Mutations in a minibinder against a head decoration protein

The target was a head decoration protein from Gammaproteobacteria.

Target sequence: MTQFKRYGSHVLAEVDGLSRDDATLTGGVFVDGEVVGQLDNGHHTKLNLAADAADAQEAVAVVLGDVDASALDRPGVVHARLTSVREKALVWPNGITPEQKAAALRQLADRNIIARY

Starting sequence of the 93-residue helical minibinder: SEEEKLRRKIREIRKYLEPLAKFVAELPAKDEEQREGYIAAGQKLVPIAEILYALSPKERDETLRRYFKLKGISEEHAEIILKEVRKIMALFQ

In silico complex, binder last:
Amino acid sequence: MTQFKRYGSHVLAEVDGLSRDDATLTGGVFVDGEVVGQLDNGHHTKLNLAADAADAQEAVAVVLGDVDASALDRPGVVHARLTSVREKALVWPNGITPEQKAAALRQLADRNIIARY
Amino acid sequence: SEEEKLRRKIREIRKYLEPLAKFVAELPAKDEEQREGYIAAGQKLVPIAEILYALSPKERDETLRRYFKLKGISEEHAEIILKEVRKIMALFQ
Repeated sequence: MTQFKRYGSHVLAEVDGLSRDDATLTGGVFVDGEVVGQLDNGHHTKLNLAADAADAQEAVAVVLGDVDASALDRPGVVHARLTSVREKALVWPNGITPEQKAAALRQLADRNIIARY
Repeated sequence: SEEEKLRRKIREIRKYLEPLAKFVAELPAKDEEQREGYIAAGQKLVPIAEILYALSPKERDETLRRYFKLKGISEEHAEIILKEVRKIMALFQ
């Protein structure tokens, strides 16, 4: 039985009706506040930090809620634009470097997802 | 720091938006549903100041028009509000 928990503690501000997208999540277990990439087919997946990444290398959104998409693709919600978030509450891939994090934050900012320190 | 400068600027923008937020919430509505939309729109203006500041003027106008339409704000009132937002944001270019 899945227990409800409060989601969205990372969100400081959003424009209701405009900031969120319904999404299909794939390829792993996602947690509230996780920064994600996007495949060419539009599905959201783990941000790929590999030096030779061919897909999902750009940070495009932040997941709202916990979603286990490890066995099957699952519906979810992401903040894709017009959102202000607490930087410290964002969840990053293991091993991300400060330089990679800075780049991801710039990519989010280009989509008007603004991280506050 | 640059973050502190930005934080101060957003705080100032919020101060200017406060009386506009009140004005929006008090605009005459034709029924209770529209009144709820005006109140909601007014309450949103101050919290989203940082988002509005990050947008270009064109993007900001388009975003606010879409938002006001979703909230049932009349086009006439929306244009009045946009004029005031433009005046406020122009102070902080």

The site on the target comprised strand and loop residues from A13 to L18, from L82 to S84, and near the C terminus (N112, I114, R116 and Y117). All structures and effects on binding described here were computed, and none was measured in a laboratory. Each variant was made from the best design so far, initially the starting design, and all mutations were in the binder.

1. P47E: binding was predicted to hold steady versus the starting design. Proline and glutamate alike only grazed target A13 from helix 2. Binder I51 lost contact with target E14, and binder K71 its salt bridge to target D16, at no evident net cost. The mutation was not kept.

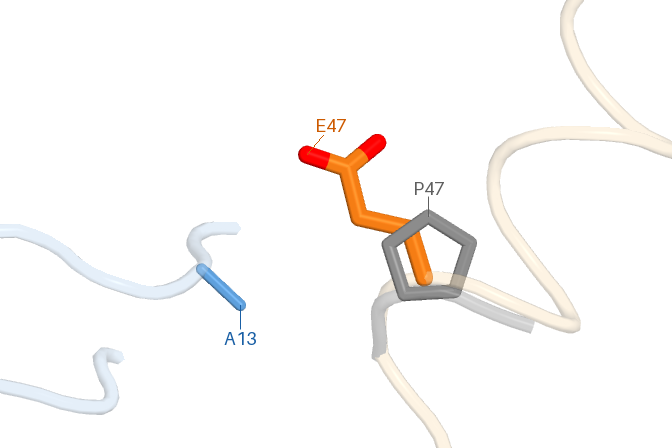
P47E near target A13, with the old side chain in gray, the new one in orange and target residues in blue. Dashes in these pictures mark polar contacts in a single prediction; the discussion ignores those that don't recur across predictions.

2. The predicted binding outlook for E50W was negative. In helix 2, E50 had hydrogen-bonded to target S84, rested against I114 and formed a salt bridge with R116. Tryptophan merely leaned on R116, suggesting that bulk could not replace the polar interactions.

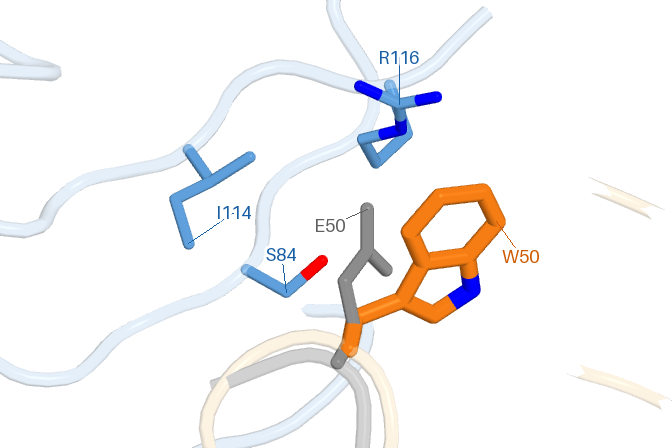
E50W with target S84, I114 and R116.

3. For the A54V/T63S/L70Q variant, modelled binding deteriorated sharply. A54 in helix 2 had touched target I114, while in helix 3, T63 had met target L82 and L70 had covered target G17 and L18. No reliable bound arrangement emerged. Poorer nonpolar packing was a plausible cause, but no single mutation could be blamed.

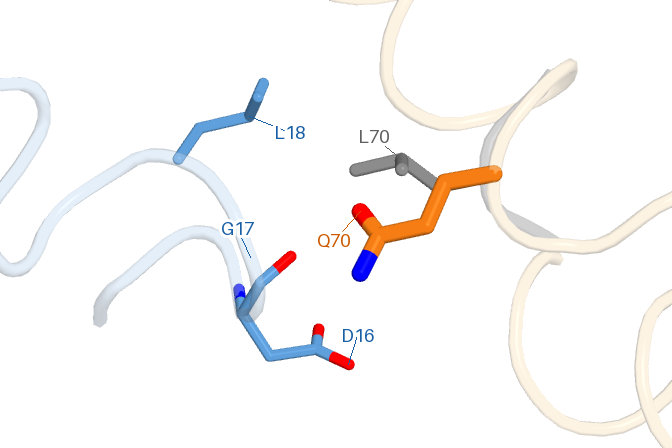
L70Q, overlaid on the earlier design's pose, with target D16, G17 and L18.

4. For this binder, L55N was predicted to hinder binding severely. L55, in the loop after helix 2, had nestled against target L82 and N112. The variant could not be placed with certainty, perhaps because a polar amide is a poor partner for the hydrophobic L82.

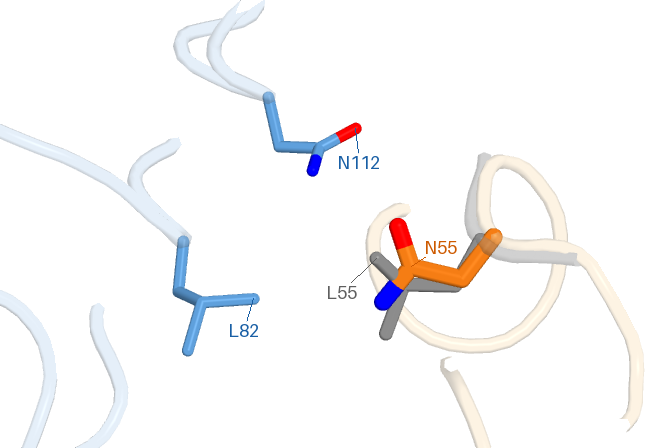
L55N, overlaid on the earlier design's pose, with target L82 and N112.

5. K71L: computed binding fell far below that of the best design so far. Leucine removed the helix 3 charge that had paired with target D16, and no dependable complex resulted. That salt bridge had vanished harmlessly in variant 1, however, so its loss was an incomplete explanation.

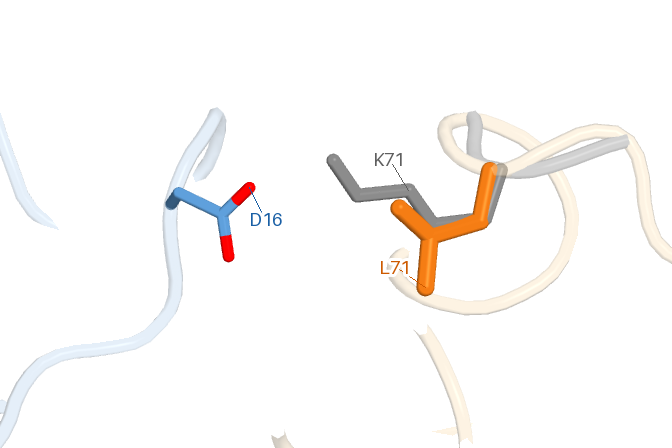
K71L, overlaid on the earlier design's pose, with target D16.

6. The modelled binding outlook for K71Y was strongly negative. Tyrosine replaced the salt bridge to target D16 with a hydrogen bond. Together with K71L, this suggested that a flexible, positive side chain suited the neighborhood of D16 even without a persistent bridge.

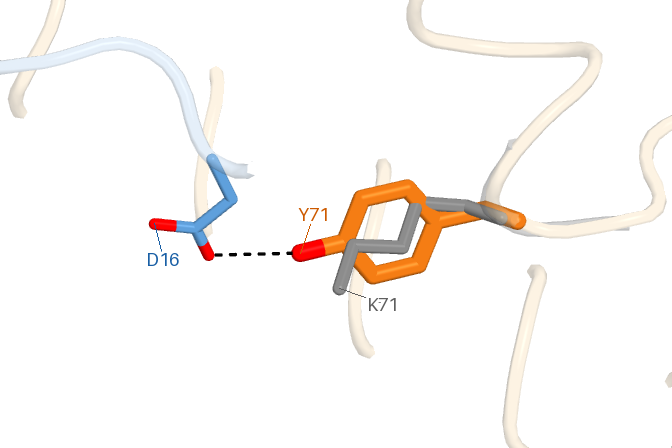
K71Y with target D16.

7. For the P47S/L55Y/L70F variant, predicted binding deteriorated greatly, and the binder's placement became uncertain. P47 had only skimmed target A13, whereas L55 had fitted against target L82 and N112, and L70 against target G17 and L18. Aromatic rings may have been too bulky there, although the mutations were not separated.

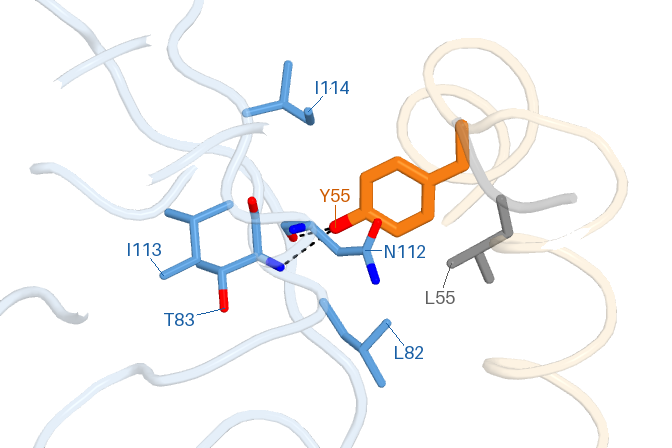
L55Y with target L82, T83, N112, I113 and I114.

8. For this binder, P47E/E50D/A54Y was predicted to help binding. The shorter D50 no longer touched target I114 but kept the hydrogen bond to S84 and salt bridge to R116. Y54 offered target I114 a larger surface than alanine had. E47 remained marginal beside target A13, and binder K71 lost its bridge to target D16. Because P47E alone had been neutral, the gain probably involved position 50, position 54 or both. This variant became the best design so far.

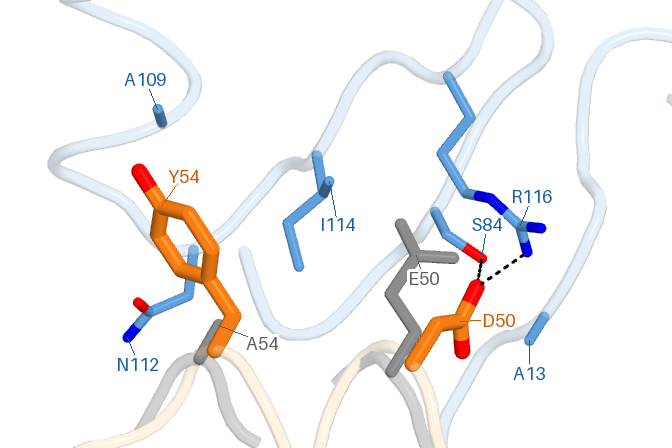
E50D and A54Y with target A13, S84, A109, N112, I114 and R116.

9. K44N/I51Y/Y67I: binding was predicted to deteriorate steeply versus variant 8. In helix 2, K44 had bonded to the backbone of target E14 and paired with D16, while I51 had sat among target A13, L82 and T83. Y67 in helix 3 had contacted target V15. With no trustworthy complex to inspect, lost charge, crowding and altered packing all remained possible causes.

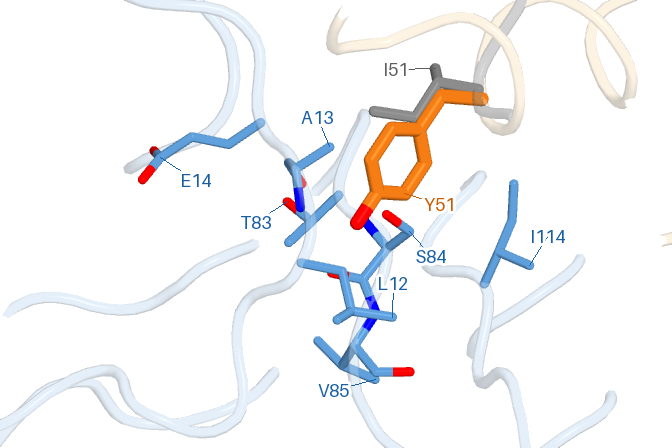
I51Y, overlaid on the earlier design's pose, with target L12, A13, E14, T83, S84, V85 and I114.

10. The computed binding outlook for I10V/I48F/D50E was strongly negative. I10 in helix 1 had only brushed target R116, I48 in helix 2 had pressed against target V15, and D50 had engaged target S84 and R116. The variant lacked a well-defined binding mode. Since the starting design had accommodated E50, crowding by F48 was a reasonable but unproven suspect.

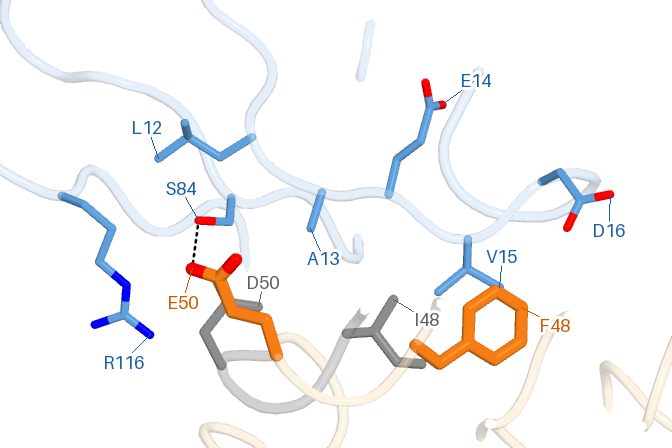
D50E and I48F with target L12, A13, E14, V15, D16, S84 and R116.

11. For the D50H variant, modelled binding deteriorated drastically. Aspartate had linked target S84 and R116, and no credible complex was obtained with histidine. Being larger and mostly uncharged, histidine was presumably a poor counterpart to the arginine.

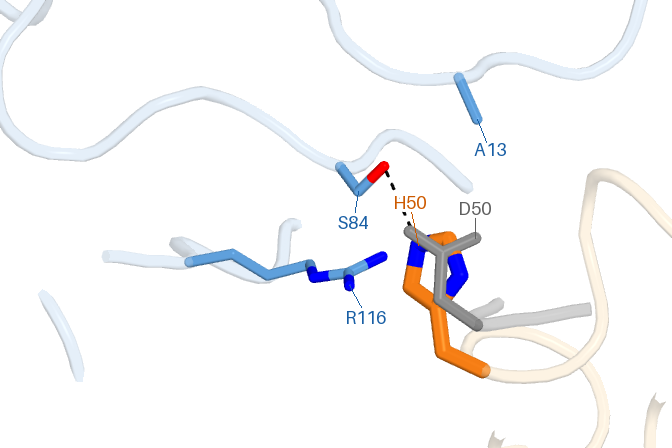
D50H with target A13, S84 and R116.

12. For this binder, E3R was predicted to be neutral for binding. Both side chains lay against target Y117 from helix 1, suggesting that this contact depended little on charge. The mutation was not carried forward.

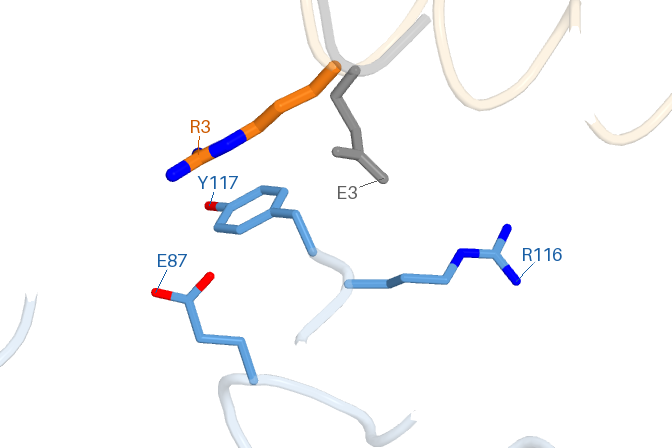
E3R with target E87, R116 and Y117.

13. M89F: predicted binding improved over the best design so far. Neither residue at this helix 4 position made lasting contact with the target, so the contacts did not explain the gain. Phenylalanine may have altered packing within the binder. It was retained alongside the mutations of variant 8.

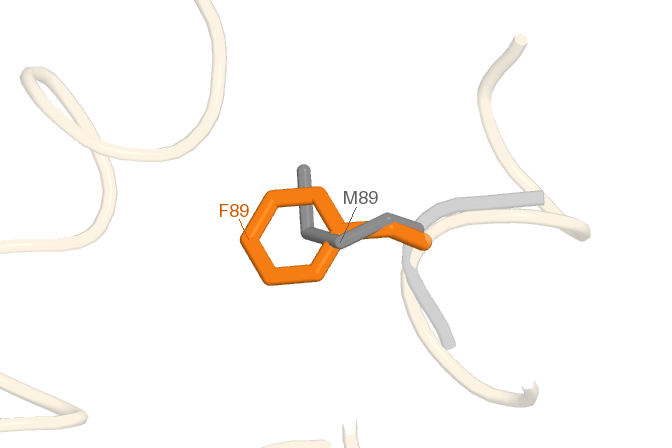
M89F, with no target residue near enough to be drawn.

14. The predicted binding outlook for K44N was strongly negative. Lysine's hydrogen bond to the target E14 backbone and its salt bridge to D16 gave way to glancing contacts with E14, V15 and D16. Asparagine apparently lacked the necessary reach and charge. Binder K71 regained its bridge to target D16, but this did not compensate.

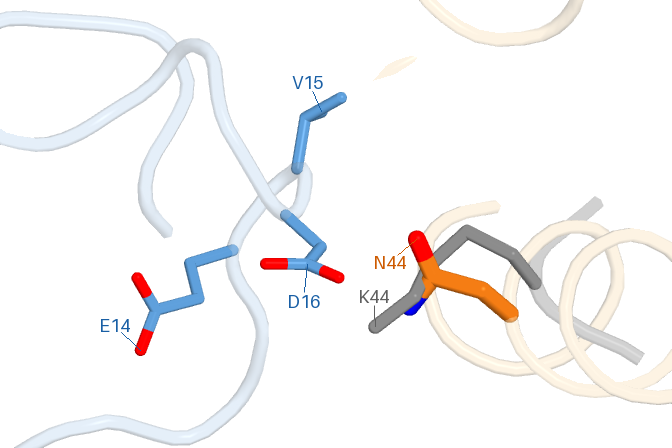
K44N with target E14, V15 and D16.

15. For the K44Q/I48T/Y54A variant, computed binding deteriorated. Q44 hydrogen-bonded to the target backbone at E14 and D16 and touched V15, but formed no salt bridge. The smaller T48 and A54 still met target V15 and I114, respectively. Binder D50 exchanged packing against target R116 for a backbone hydrogen bond, binder K71 again paired with target D16, and binder R14 no longer lay near target R116. Lost charge and nonpolar surface may have outweighed these adjustments, though their shares were unresolved.

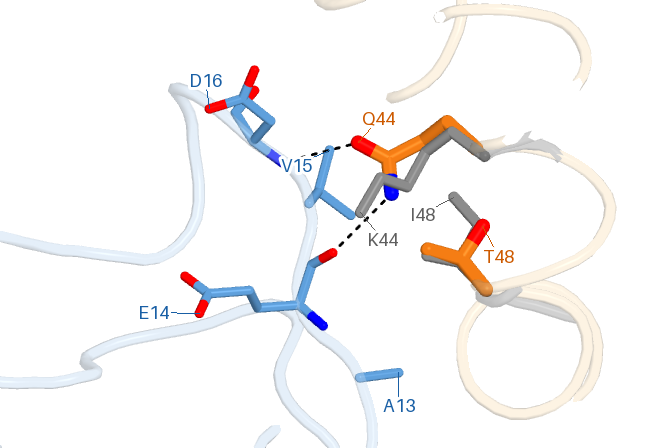
K44Q and I48T with target A13, E14, V15 and D16.

16. For this binder, R7D was predicted to help binding. R7 in helix 1 had hydrogen-bonded to the backbone of target Y117 and, in the starting design, had lain near the similarly charged target R116. Aspartate gave up that bond and formed a salt bridge with R116, plausibly turning repulsion into attraction. The mutation was kept.

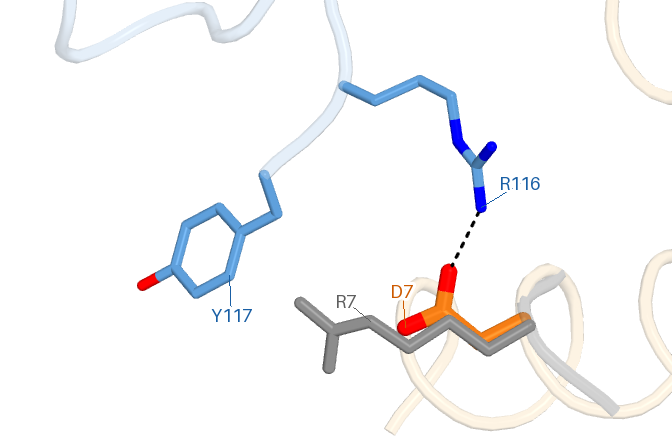
R7D with target R116 and Y117.

17. D50Y: modelled binding deteriorated sharply versus variant 16. Tyrosine lay across target S84, I114 and R116 without aspartate's hydrogen bond or salt bridge. Binder R14 was no longer close to target R116, but any relief of repulsion was insufficient. As with tryptophan and histidine, the result pointed to a need for an acid here.

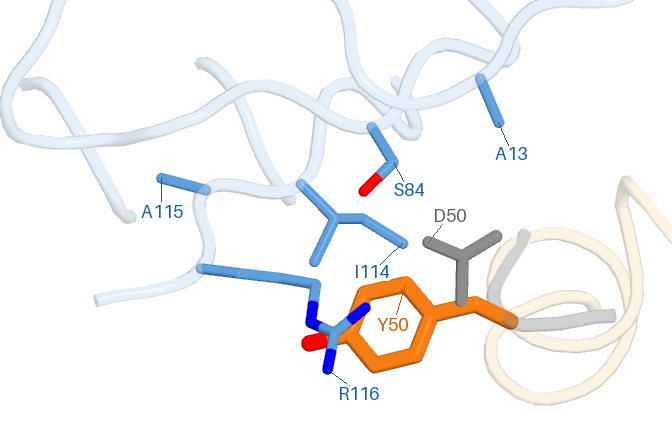
D50Y with target A13, S84, I114, A115 and R116.

The best design overall was variant 16, which carried R7D, P47E, E50D, A54Y and M89F. Its predicted binding was far better than that of the starting design, and its modelled interface was well defined.

Final sequence: SEEEKLDRKIREIRKYLEPLAKFVAELPAKDEEQREGYIAAGQKLVEIADILYYLSPKERDETLRRYFKLKGISEEHAEIILKEVRKIFALFQ

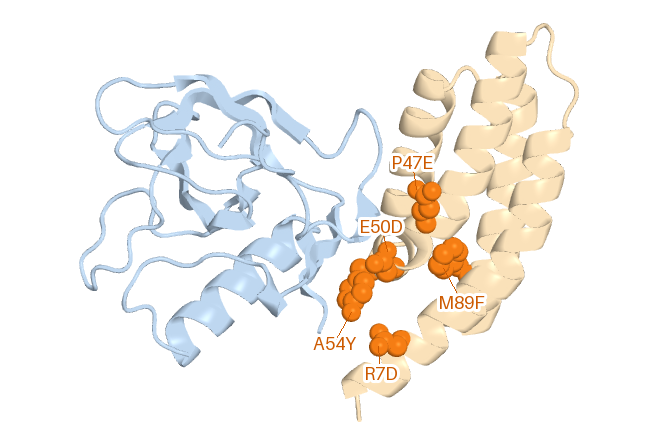
The final complex, with the target in pale blue, the binder in pale orange and side chains that differ from the start as orange spheres.

The predictions favored complementary charges around a nonpolar patch. Target R116 was best met by aspartates at binder positions 7 and 50, the latter also bonding to target S84. Near target D16, they favored lysines at binder positions 44 and 71, although only K44 kept its salt bridge in the final complex.

The favored packing placed binder I48 and Y67 on target V15, binder I51, L55 and T63 around target L82, binder Y54 on target I114, and binder R66 and L70 on target L18. Of these positions, only 55 was varied alone, so the preferences of the others were less certain. The predictions argued against aromatic rings at binder position 50, uncharged replacements for either lysine, a small polar residue at 55 and, more tentatively, bulkier or more polar substitutes for the interface leucines and isoleucines.